Scientist: The target is a beta-lactamase from an unclassified Sulfurovum: MATLQEAIDAFNNNELELSFKLFHELKSTNDADVLFYIGLHYKEGYGTAVDMDNALYYWKKANNKGSLDAKYRLLEITQTTSQCCKN

The starting antibody Fv, numbered sequentially along each chain, is: VH: EVQLQQSGAELVKPGASVKLSCTASGFGSMGPDMHWVKQRPEQGLEWIGRIDPRFGKAKYDPKFQGKATITADTSSNTAYLQLSSLTSEDTAVYYCARGLYLEYWGQGTTLTVSS VL: DIVLTQSQKFMSTSVGDRVSVTCKASQNVYQLLAWYQQKPGQSPKALIYSTSNRYSGVPDRFTGSGSGTDFTLTISNVQSEDLAEYFCQQVGGSIVTFGGGTKLEIK

Predicted complex (target, then binder):
Amino acid sequence: MATLQEAIDAFNNNELELSFKLFHELKSTNDADVLFYIGLHYKEGYGTAVDMDNALYYWKKANNKGSLDAKYRLLEITQTTSQCCKN
Amino acid sequence: EVQLQQSGAELVKPGASVKLSCTASGFGSMGPDMHWVKQRPEQGLEWIGRIDPRFGKAKYDPKFQGKATITADTSSNTAYLQLSSLTSEDTAVYYCARGLYLEYWGQGTTLTVSS
Amino acid sequence: DIVLTQSQKFMSTSVGDRVSVTCKASQNVYQLLAWYQQKPGQSPKALIYSTSNRYSGVPDRFTGSGSGTDFTLTISNVQSEDLAEYFCQQVGGSIVTFGGGTKLEIK
């Protein structure tokens, strides 16, 4: 079975179909980083068709497992960095 | 205040390449995406693509595959748009923009392709 | 690719009136739709994100509504400075797309 590092290496090398396959093989680990990357592949269409329902599903799971990356991605979708008033 | 500063106007000949730049100040370490948008008077706004500076990954509208190359230098907070094999159809104002919803826009760079 | 259709290319109104700019998406974009204002000779200015949230500094007379595929930007009590072109934009698909724009004329 794939290791997390092998999946990340495929992602970084732009082997996105392989990357998607490897992260999905790791899905049963419930590792927060694995779940984050699966959500990212669905959001961006990396190695798969864009699927916002699955992207949100996996990012919510990753956030529940402590992924700060997933937390910030979910916040970005609902908020903006420029919301505060300038005084 | 967040500001995006774009490089100056360009006048180039058909067949050449050009590289436009956009420097972003005031953004945090989470590195929001940098987008490039083309605008011609009759064509409206056309999204060219974006780069995720955290991963160095660019994504493009298929219409611009092979025409546009987007890169970033995170140490200088600068994104680049390279346009190759220029034709009169590439004459436009090019904007950079930042954020998921493109909440911040640069001032635009006018590119004129003329023989 | 998600096509955004603004069926009214040109609208005319008077100061004090209420106007609605519509945007129809070819596919569900959930709430991932934004609105922009572009005045002649200027860069686009962000008005609304996530369907209905105003950015800081945007007057209360600008309101966004809708969901899924049908979205509306409403400008109440139109002011002369609202002369501009208005675009919708989505980020729910694989690429970002814009509506064709609606030019608002104020008499």
């Amino acid at each position: 079975m794939a290791t997390l590092q092998e999946a990340i290496d495929a992602f970084n090398n732009n082997e996105l179909e392989l990357s998607f396959k490897l992260f999905h093989e790791l899905k049963s680990t419930n590792d927060a980083d694995v779940l984050f990357y699966i959500g990212l592949h669905y959001k961006e269409g990396y190695g798969t068709a864009v699927d916002m329902d699955n992207a949100l599903y996996y990012w919510k799971k990753a956030n529940n497992k402590g992924s700060l990356d997933a937390k910030y991605r979910l916040l970005e979708i609902t908020q903006t960095t420029s919301q505060c008033c300038k005084n | 205040e967040v500001q995006l500063q774009q490089s100056g106007a360009e006048l180039v000949k058909p067949g050449a390449s050009v590289k436009l730049s956009c420097t972003a100040s005031g953004f945090g370490s989470m590195g929001p995406d940098m987008h490039w948008v083309k605008q011609r008077p009759e064509q409206g706004l056309e999204w060219i693509g974006r780069i995720d500076p955290r991963f160095g990954k660019a994504k493009y509208d298929p219409k611009f595959q092979g025409k546009a190359t987007i890169t970033a230098d995170t140490s200088s907070n600068t994104a680049y748009l390279q346009l190759s094999s220029l034709t009169s159809e590439d004459t436009a104002v090019y904007y950079c923009a930042r954020g998921l919803y493109l909440e911040y826009w640069g001032q635009g760079t006018t590119l004129t392709v003329s023989s | 690719d998600i096509v955004l259709t603004q069926s009214q290319k040109f609208m005319s109104t008077s100061v004090g009136d209420r106007v609605s700019v519509t945007c129809k998406a070819s596919q569900n974009v959930y709430q991932l739709l934004a609105w922009y204002q572009q005045k002649p000779g200027q860069s686009p200015k962000a008005l609304i994100y996530s369907t209905s949230n105003r950015y800081s500094g945007v007057p209360d007379r600008f309101t966004g509504s809708g969901s899924g595929t049908d979205f509306t930007l409403t400008i109440s009590n139109v002011q002369s400075e609202d002369l501009a072109e208005y675009f919708c934009q989505q980020v729910g698909g694989s690429i970002v797309t814009f509506g064709g724009g609606t030019k608002l004329e104020i008499k």

Colleague: All structures and effects here are computed rather than measured, with each effect drawn from a comparison of modelled interfaces.

Scientist: The first mutant combines heavy-chain Y101W with light-chain Y30K and L32Y. Y101 hydrogen-bonds to the backbone of target I77, Y30 rests against target M52 and D53, and L32 touches M52. What happens?

Colleague: The predicted effect is strongly positive, making this the incumbent, the design that new mutants build on and are compared with. W101 keeps the backbone bond and adds packing on target Q79. K30 forms a salt bridge with D53, while Y32 hydrogen-bonds to it and still covers M52. The pose shifts, and heavy-chain K59 loses its salt bridge to target E44. A broader ring and polar partners for D53 may both help, though their shares can't be separated.

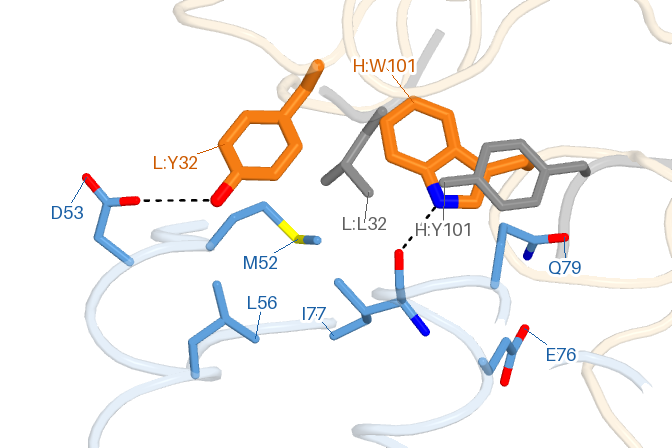
Heavy-chain Y101W and light-chain L32Y near target M52, D53, I77 and Q79, with old side chains gray, new ones orange and target residues blue. The close-ups each come from a single predicted structure, whose polar contacts are dashed; the text follows the consensus of the predictions, so the two can differ.

Scientist: What about heavy-chain P32S alone? That CDR-H1 proline lies against target E76.

Colleague: Its predicted effect is positive, and S32 joins the incumbent. Serine hydrogen-bonds to E76, offering the carboxylate a donor that proline lacks. That seems to outweigh heavy-chain E103 coming near the like-charged E76 and heavy-chain R54 losing its packing on target D69.

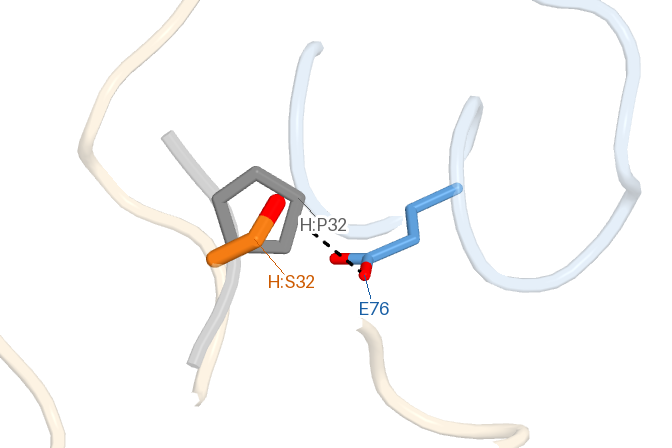
Heavy-chain P32S beside target E76.

Scientist: Next door, heavy-chain D33 forms a salt bridge with target K43 but sits near the acidic E44. How does D33N fare?

Colleague: The predicted effect is strongly negative, and the antibody can no longer be placed reliably. Asparagine is similar in size but neutral, so the charge pairing with K43 probably matters more than any repulsion from E44.

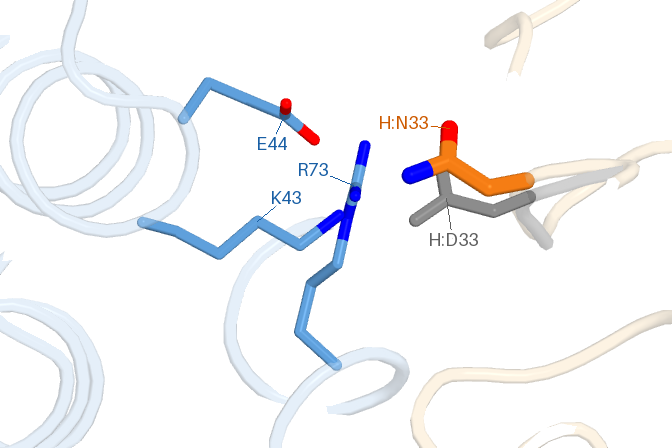
Heavy-chain D33N, laid onto the earlier pose, with target K43, E44 and R73.

Scientist: Take heavy-chain G31N with L100S. G31 grazes target R73. L100, in CDR-H3, nestles against target M52, E76 and I77, with a backbone hydrogen bond to E76.

Colleague: That pair has a negative predicted effect. N31 finds no lasting partner, and S100 hydrogen-bonds to E76 but gives up leucine's packing. The lost nonpolar bulk is a likely cause, although replacing a flexible glycine could contribute.

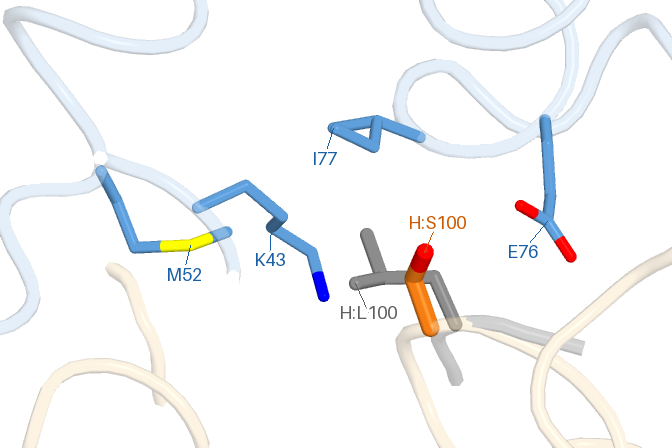
Heavy-chain L100S among target K43, M52, E76 and I77.

Scientist: And heavy-chain F55W with light-chain V91Q? F55, in CDR-H2, sits on target F11, F36, Y37 and L40, while V91 only brushes target M52.

Colleague: Here the predicted effect is strongly negative. Both new residues touch what the old ones did, so their contacts don't explain it. Elsewhere, heavy-chain W101 and E103 lose their hydrogen bonds to target I77 and Q79, though heavy-chain M30 gains packing on target Y72. The larger side chains may disturb how CDR-H3 sits.

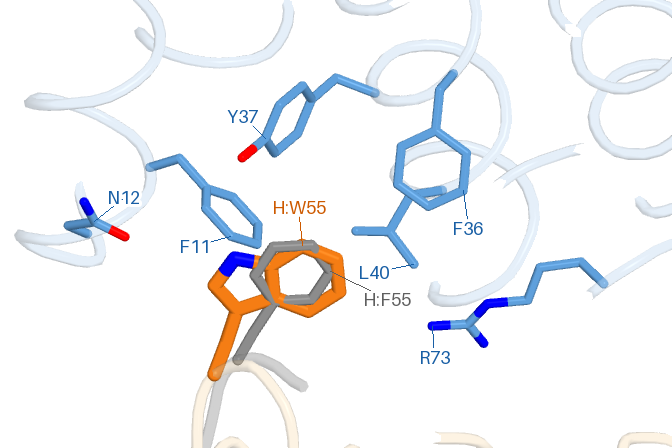
Heavy-chain F55W against target F11, F36, Y37 and L40.

Scientist: Another mutant carries heavy-chain R50T and Y104F plus light-chain G93V. R50 makes a salt bridge to target E44, close to the like-charged K43. Y104 has no stable contact, and G93 skims target V50.

Colleague: The predicted effect is negative by a wide margin. T50 loses touch with the target, F104 leans on target E76, and V93 still only skims V50. Heavy-chain K59 regains its salt bridge to E44, but that may be a poor substitute for the arginine's.

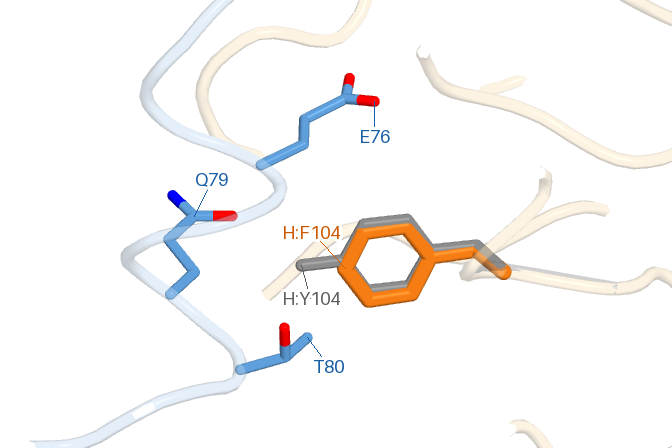
Heavy-chain Y104F near target E76, Q79 and T80, with the old binder laid onto the new pose.

Scientist: Suppose heavy-chain R50Y and F55W come with light-chain K30R. R50 pairs with target E44, F55 covers the hydrophobic patch around target F11, and K30 packs and pairs with target D53.

Colleague: A strongly negative effect is predicted, with no dependable pose from which to read contacts. Removing R50 and introducing W55 have each appeared in an unfavorable mutant already, so both are suspects, but neither is isolated.

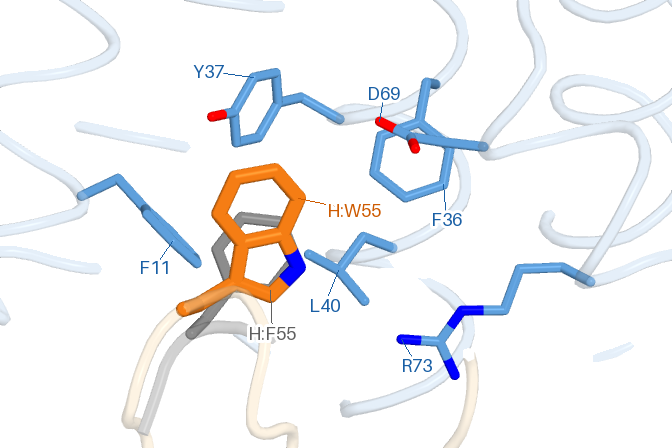
Heavy-chain F55W with target F11, F36, Y37, L40, D69 and R73.

Scientist: How about heavy-chain E103R with light-chain Y32K and V91G? E103 hydrogen-bonds to target Q79 near the acidic E76. Y32 lies on target M52 and L56 and bonds to D53, and V91 brushes M52.

Colleague: The predicted effect is large and negative. R103 rests on Q79, K32 keeps M52 and forms a salt bridge with D53, and G91 has no persistent contact. The pose moves, and hydrogen bonds disappear between heavy-chain L100 and target E76, heavy-chain W101 and target I77, and light-chain Y49 and target T78. Better charge matching apparently cannot repay the loss of these backbone-mediated bonds.

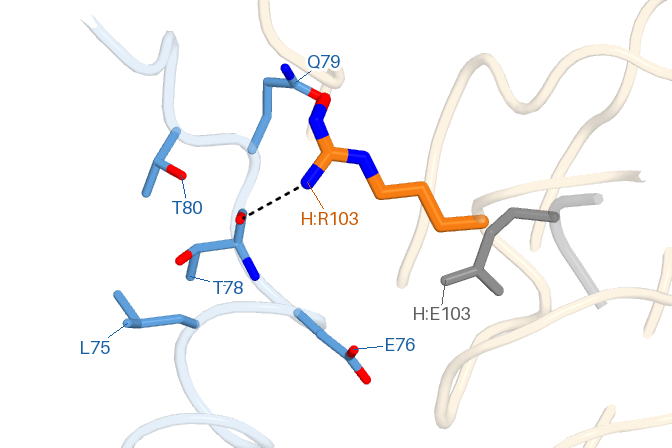
Heavy-chain E103R near target E76, T78, Q79 and T80.

Scientist: In CDR-L3, light-chain G92 lightly touches target V50 and M52, and S94 just reaches V50. What do G92W and S94I do?

Colleague: Together they have a strongly negative predicted effect. W92 settles on M52, I94 on V50, and heavy-chain K59 on target E44, so the contacts offer no clear explanation. Perhaps the loop needs glycine's flexibility or has little room for bulk.

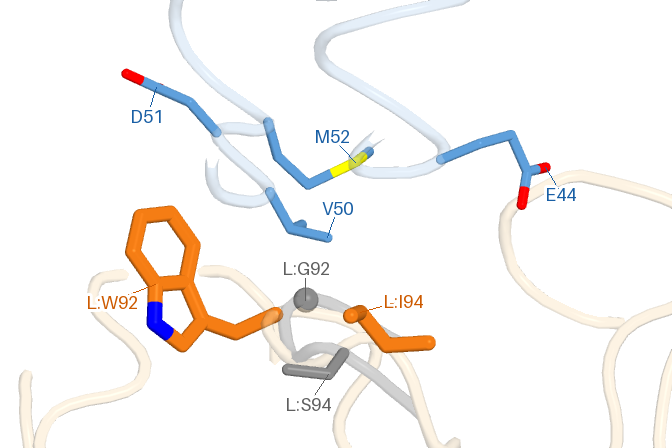
Light-chain G92W and S94I beside target E44, V50, D51 and M52.

Scientist: Consider heavy-chain L100I with light-chain Y49I. L100 contacts target M52, E76 and I77. Y49, a framework residue, packs against target T78 and Q79 and hydrogen-bonds to the T78 backbone.

Colleague: The effect is predicted to be negative. I100 trades M52 for target K43, while I49 loses the tyrosine's contacts and meets target T80, as do light-chain Y55 and S56. Heavy-chain E103 and light-chain Y55 let go of Q79, and heavy-chain F55 leaves target F36. The new hold on T80 seems not to cover those losses.

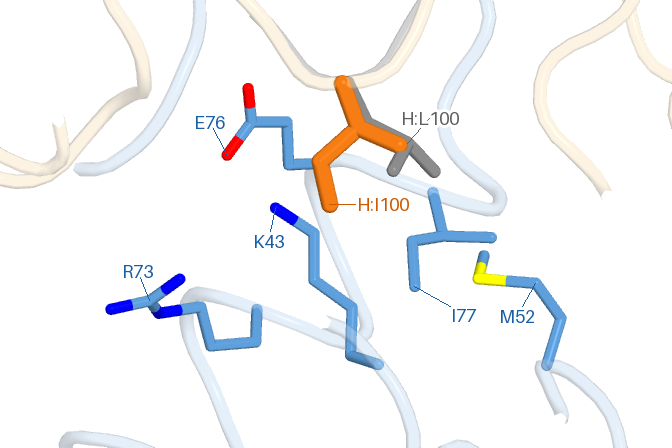
Heavy-chain L100I among target K43, M52, E76 and I77.

Scientist: What if heavy-chain F55E accompanies light-chain Y49F? F55 lies on target F11, F36, Y37 and L40, and Y49 holds target T78 and Q79.

Colleague: The predicted effect is strongly negative, and no trustworthy pose emerges. Burying a carboxylate against hydrophobic residues is probably costly. F49 also lacks the hydroxyl for bonding to T78, so either replacement could contribute.

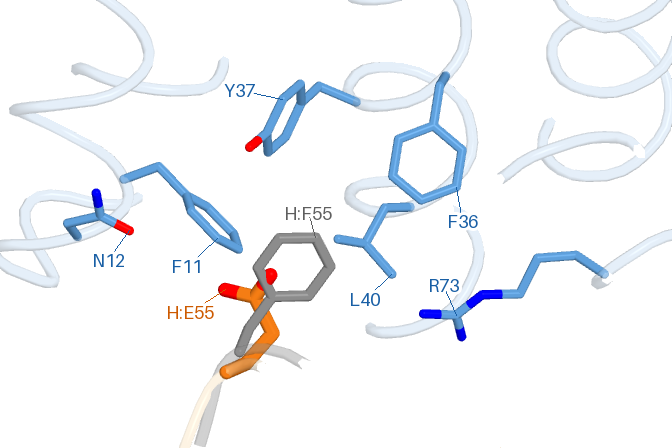
Heavy-chain F55E, laid onto the earlier pose, with target F11, F36, Y37 and L40.

Scientist: Now heavy-chain M30T and L100F. M30 has no regular partner, while L100 sits against target M52, E76 and I77.

Colleague: The predicted effect is positive, and both replacements enter the incumbent. F100 keeps those contacts and the backbone bond to E76 while also reaching target K43. Heavy-chain W101 gains packing on I77, although light-chain Y32 loses its bond to target D53. The ring plausibly fills this site better than leucine. T30 stays off the target, but an indirect contribution remains possible.

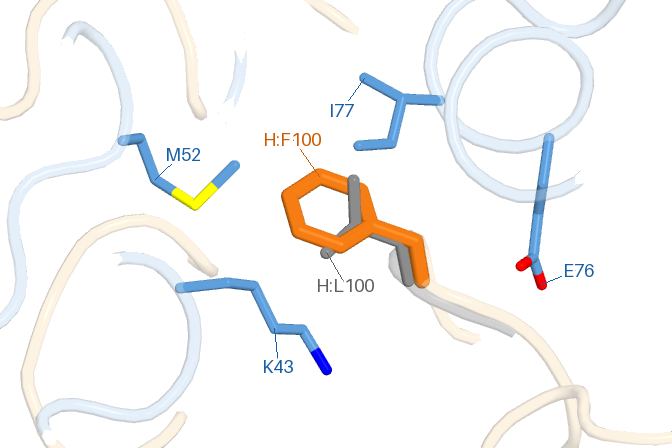
Heavy-chain L100F among target K43, M52, E76 and I77.

Scientist: And heavy-chain S32N with light-chain S56R? S32 hydrogen-bonds to target E76, and S56 makes no consistent contact.

Colleague: The predicted effect is about neutral, so the incumbent stays. N32 also bonds to E76, and R56 finds no partner. This suggests that another compact donor can do serine's job.

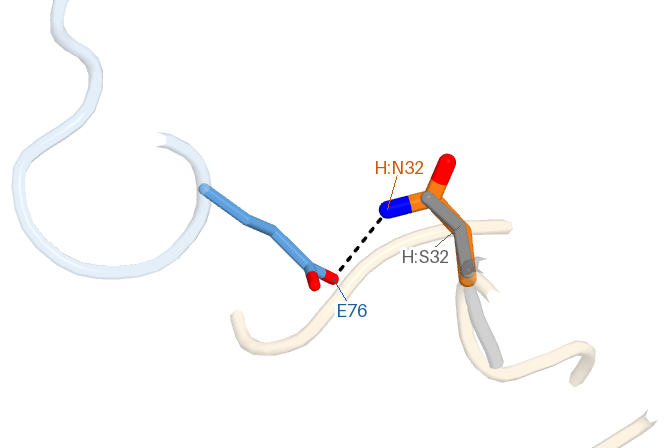
Heavy-chain S32N beside target E76.

Scientist: Then heavy-chain S29L and S32R with light-chain Y32M? S29 has no settled contact, S32 bonds to target E76, and Y32 rests on target M52.

Colleague: That mutant's predicted effect is strongly negative. L29 remains unengaged, R32 packs and forms a salt bridge with E76, and M32 still touches M52. Those contacts don't account for the drop. Crowding in CDR-H1 or losing the light-chain ring might.

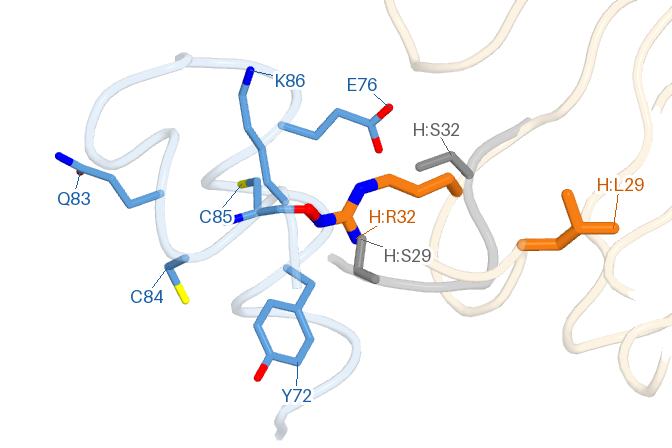
Heavy-chain S32R and S29L with target Y72, E76 and Q83 through K86.

Scientist: What of heavy-chain K57S and E103V with light-chain Y55F? K57 lies along target F11 and Y46 and hydrogen-bonds to N14 and the F11 backbone. E103 and Y55 both touch target Q79, with E103 also bonding to it.

Colleague: A large negative effect is predicted. S57 merely grazes Y46, and V103 hardly reaches Q79. Light-chain F55 stays on Q79, but heavy-chain W101 leaves it. Loosening both regions probably outweighs the bond that light-chain Y32 recovers with target D53.

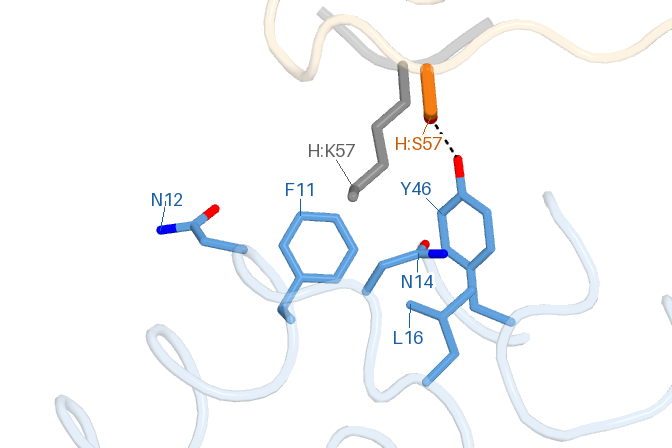
Heavy-chain K57S near target F11, N14 and Y46.

Scientist: How do heavy-chain D33T and R50Y fare with light-chain Y55I? D33 and R50 form salt bridges with target K43 and E44 respectively, and Y55 touches target Q79.

Colleague: The predicted effect is negative. T33 has no firm contact, Y50 packs against E44 and hydrogen-bonds to it, and I55 meets target T80. The pose shifts, adding contacts at target T80 and S82, while heavy-chain F100 loses its bond to target E76 and W101 its packing on I77 and Q79. The penalty is milder than for D33N alone, perhaps because removing both opposite charges preserves the local balance.

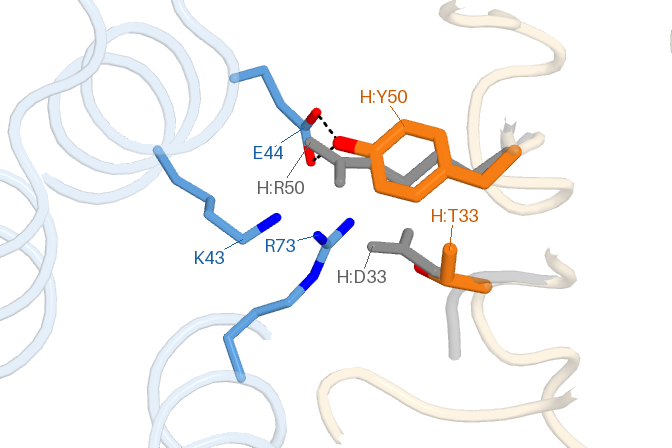
Heavy-chain R50Y and D33T with target K43, E44 and R73.

Scientist: Which design comes out best overall?

Colleague: The incumbent with heavy-chain M30T, P32S, L100F and Y101W and light-chain Y30K and L32Y. Their combined predicted effect is strongly positive relative to the start, and the interface is modelled with confidence. Its sequence is: VH: EVQLQQSGAELVKPGASVKLSCTASGFGSTGSDMHWVKQRPEQGLEWIGRIDPRFGKAKYDPKFQGKATITADTSSNTAYLQLSSLTSEDTAVYYCARGFWLEYWGQGTTLTVSS VL: DIVLTQSQKFMSTSVGDRVSVTCKASQNVKQYLAWYQQKPGQSPKALIYSTSNRYSGVPDRFTGSGSGTDFTLTISNVQSEDLAEYFCQQVGGSIVTFGGGTKLEIK

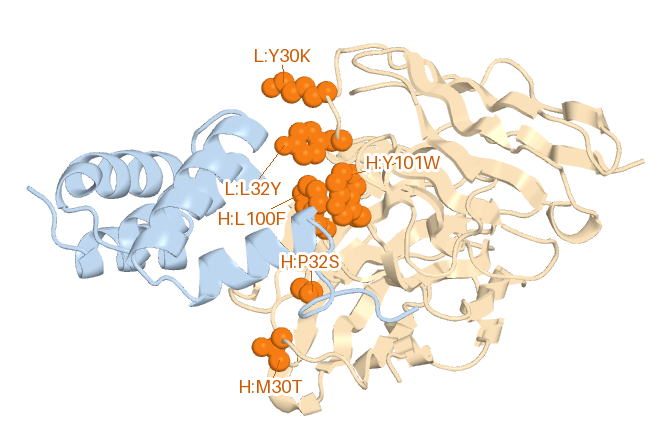
The whole final complex, with the target pale blue, the binder pale orange and side chains that differ from the start as orange spheres.

Scientist: So what does this target want from a binder?

Colleague: The predictions favor aromatic rings at heavy-chain 55, 100 and 101: phenylalanine on the target's F11 patch, phenylalanine between target K43, M52, E76 and I77, and tryptophan against I77 and Q79. They also favor matched charges, with heavy-chain D33, R50, D52 and R54 facing target K43, E44, R73 and D69, and light-chain K30 facing target D53. A compact donor suits heavy-chain 32, and a long lysine at heavy-chain 57 reaches target F11 and N14. Light-chain tyrosines 32, 49 and 55 cover target M52, T78 and Q79.

They disfavor neutralizing heavy-chain D33. Less certainly, since these replacements come in groups, they disfavor changing heavy-chain R50, F55, K57 or E103, shrinking heavy-chain 100, or adding bulk to CDR-L3. An extra contact or salt bridge is no guarantee of a predicted gain, especially when CDR-H3 loses its hydrogen bonds to target E76 and I77.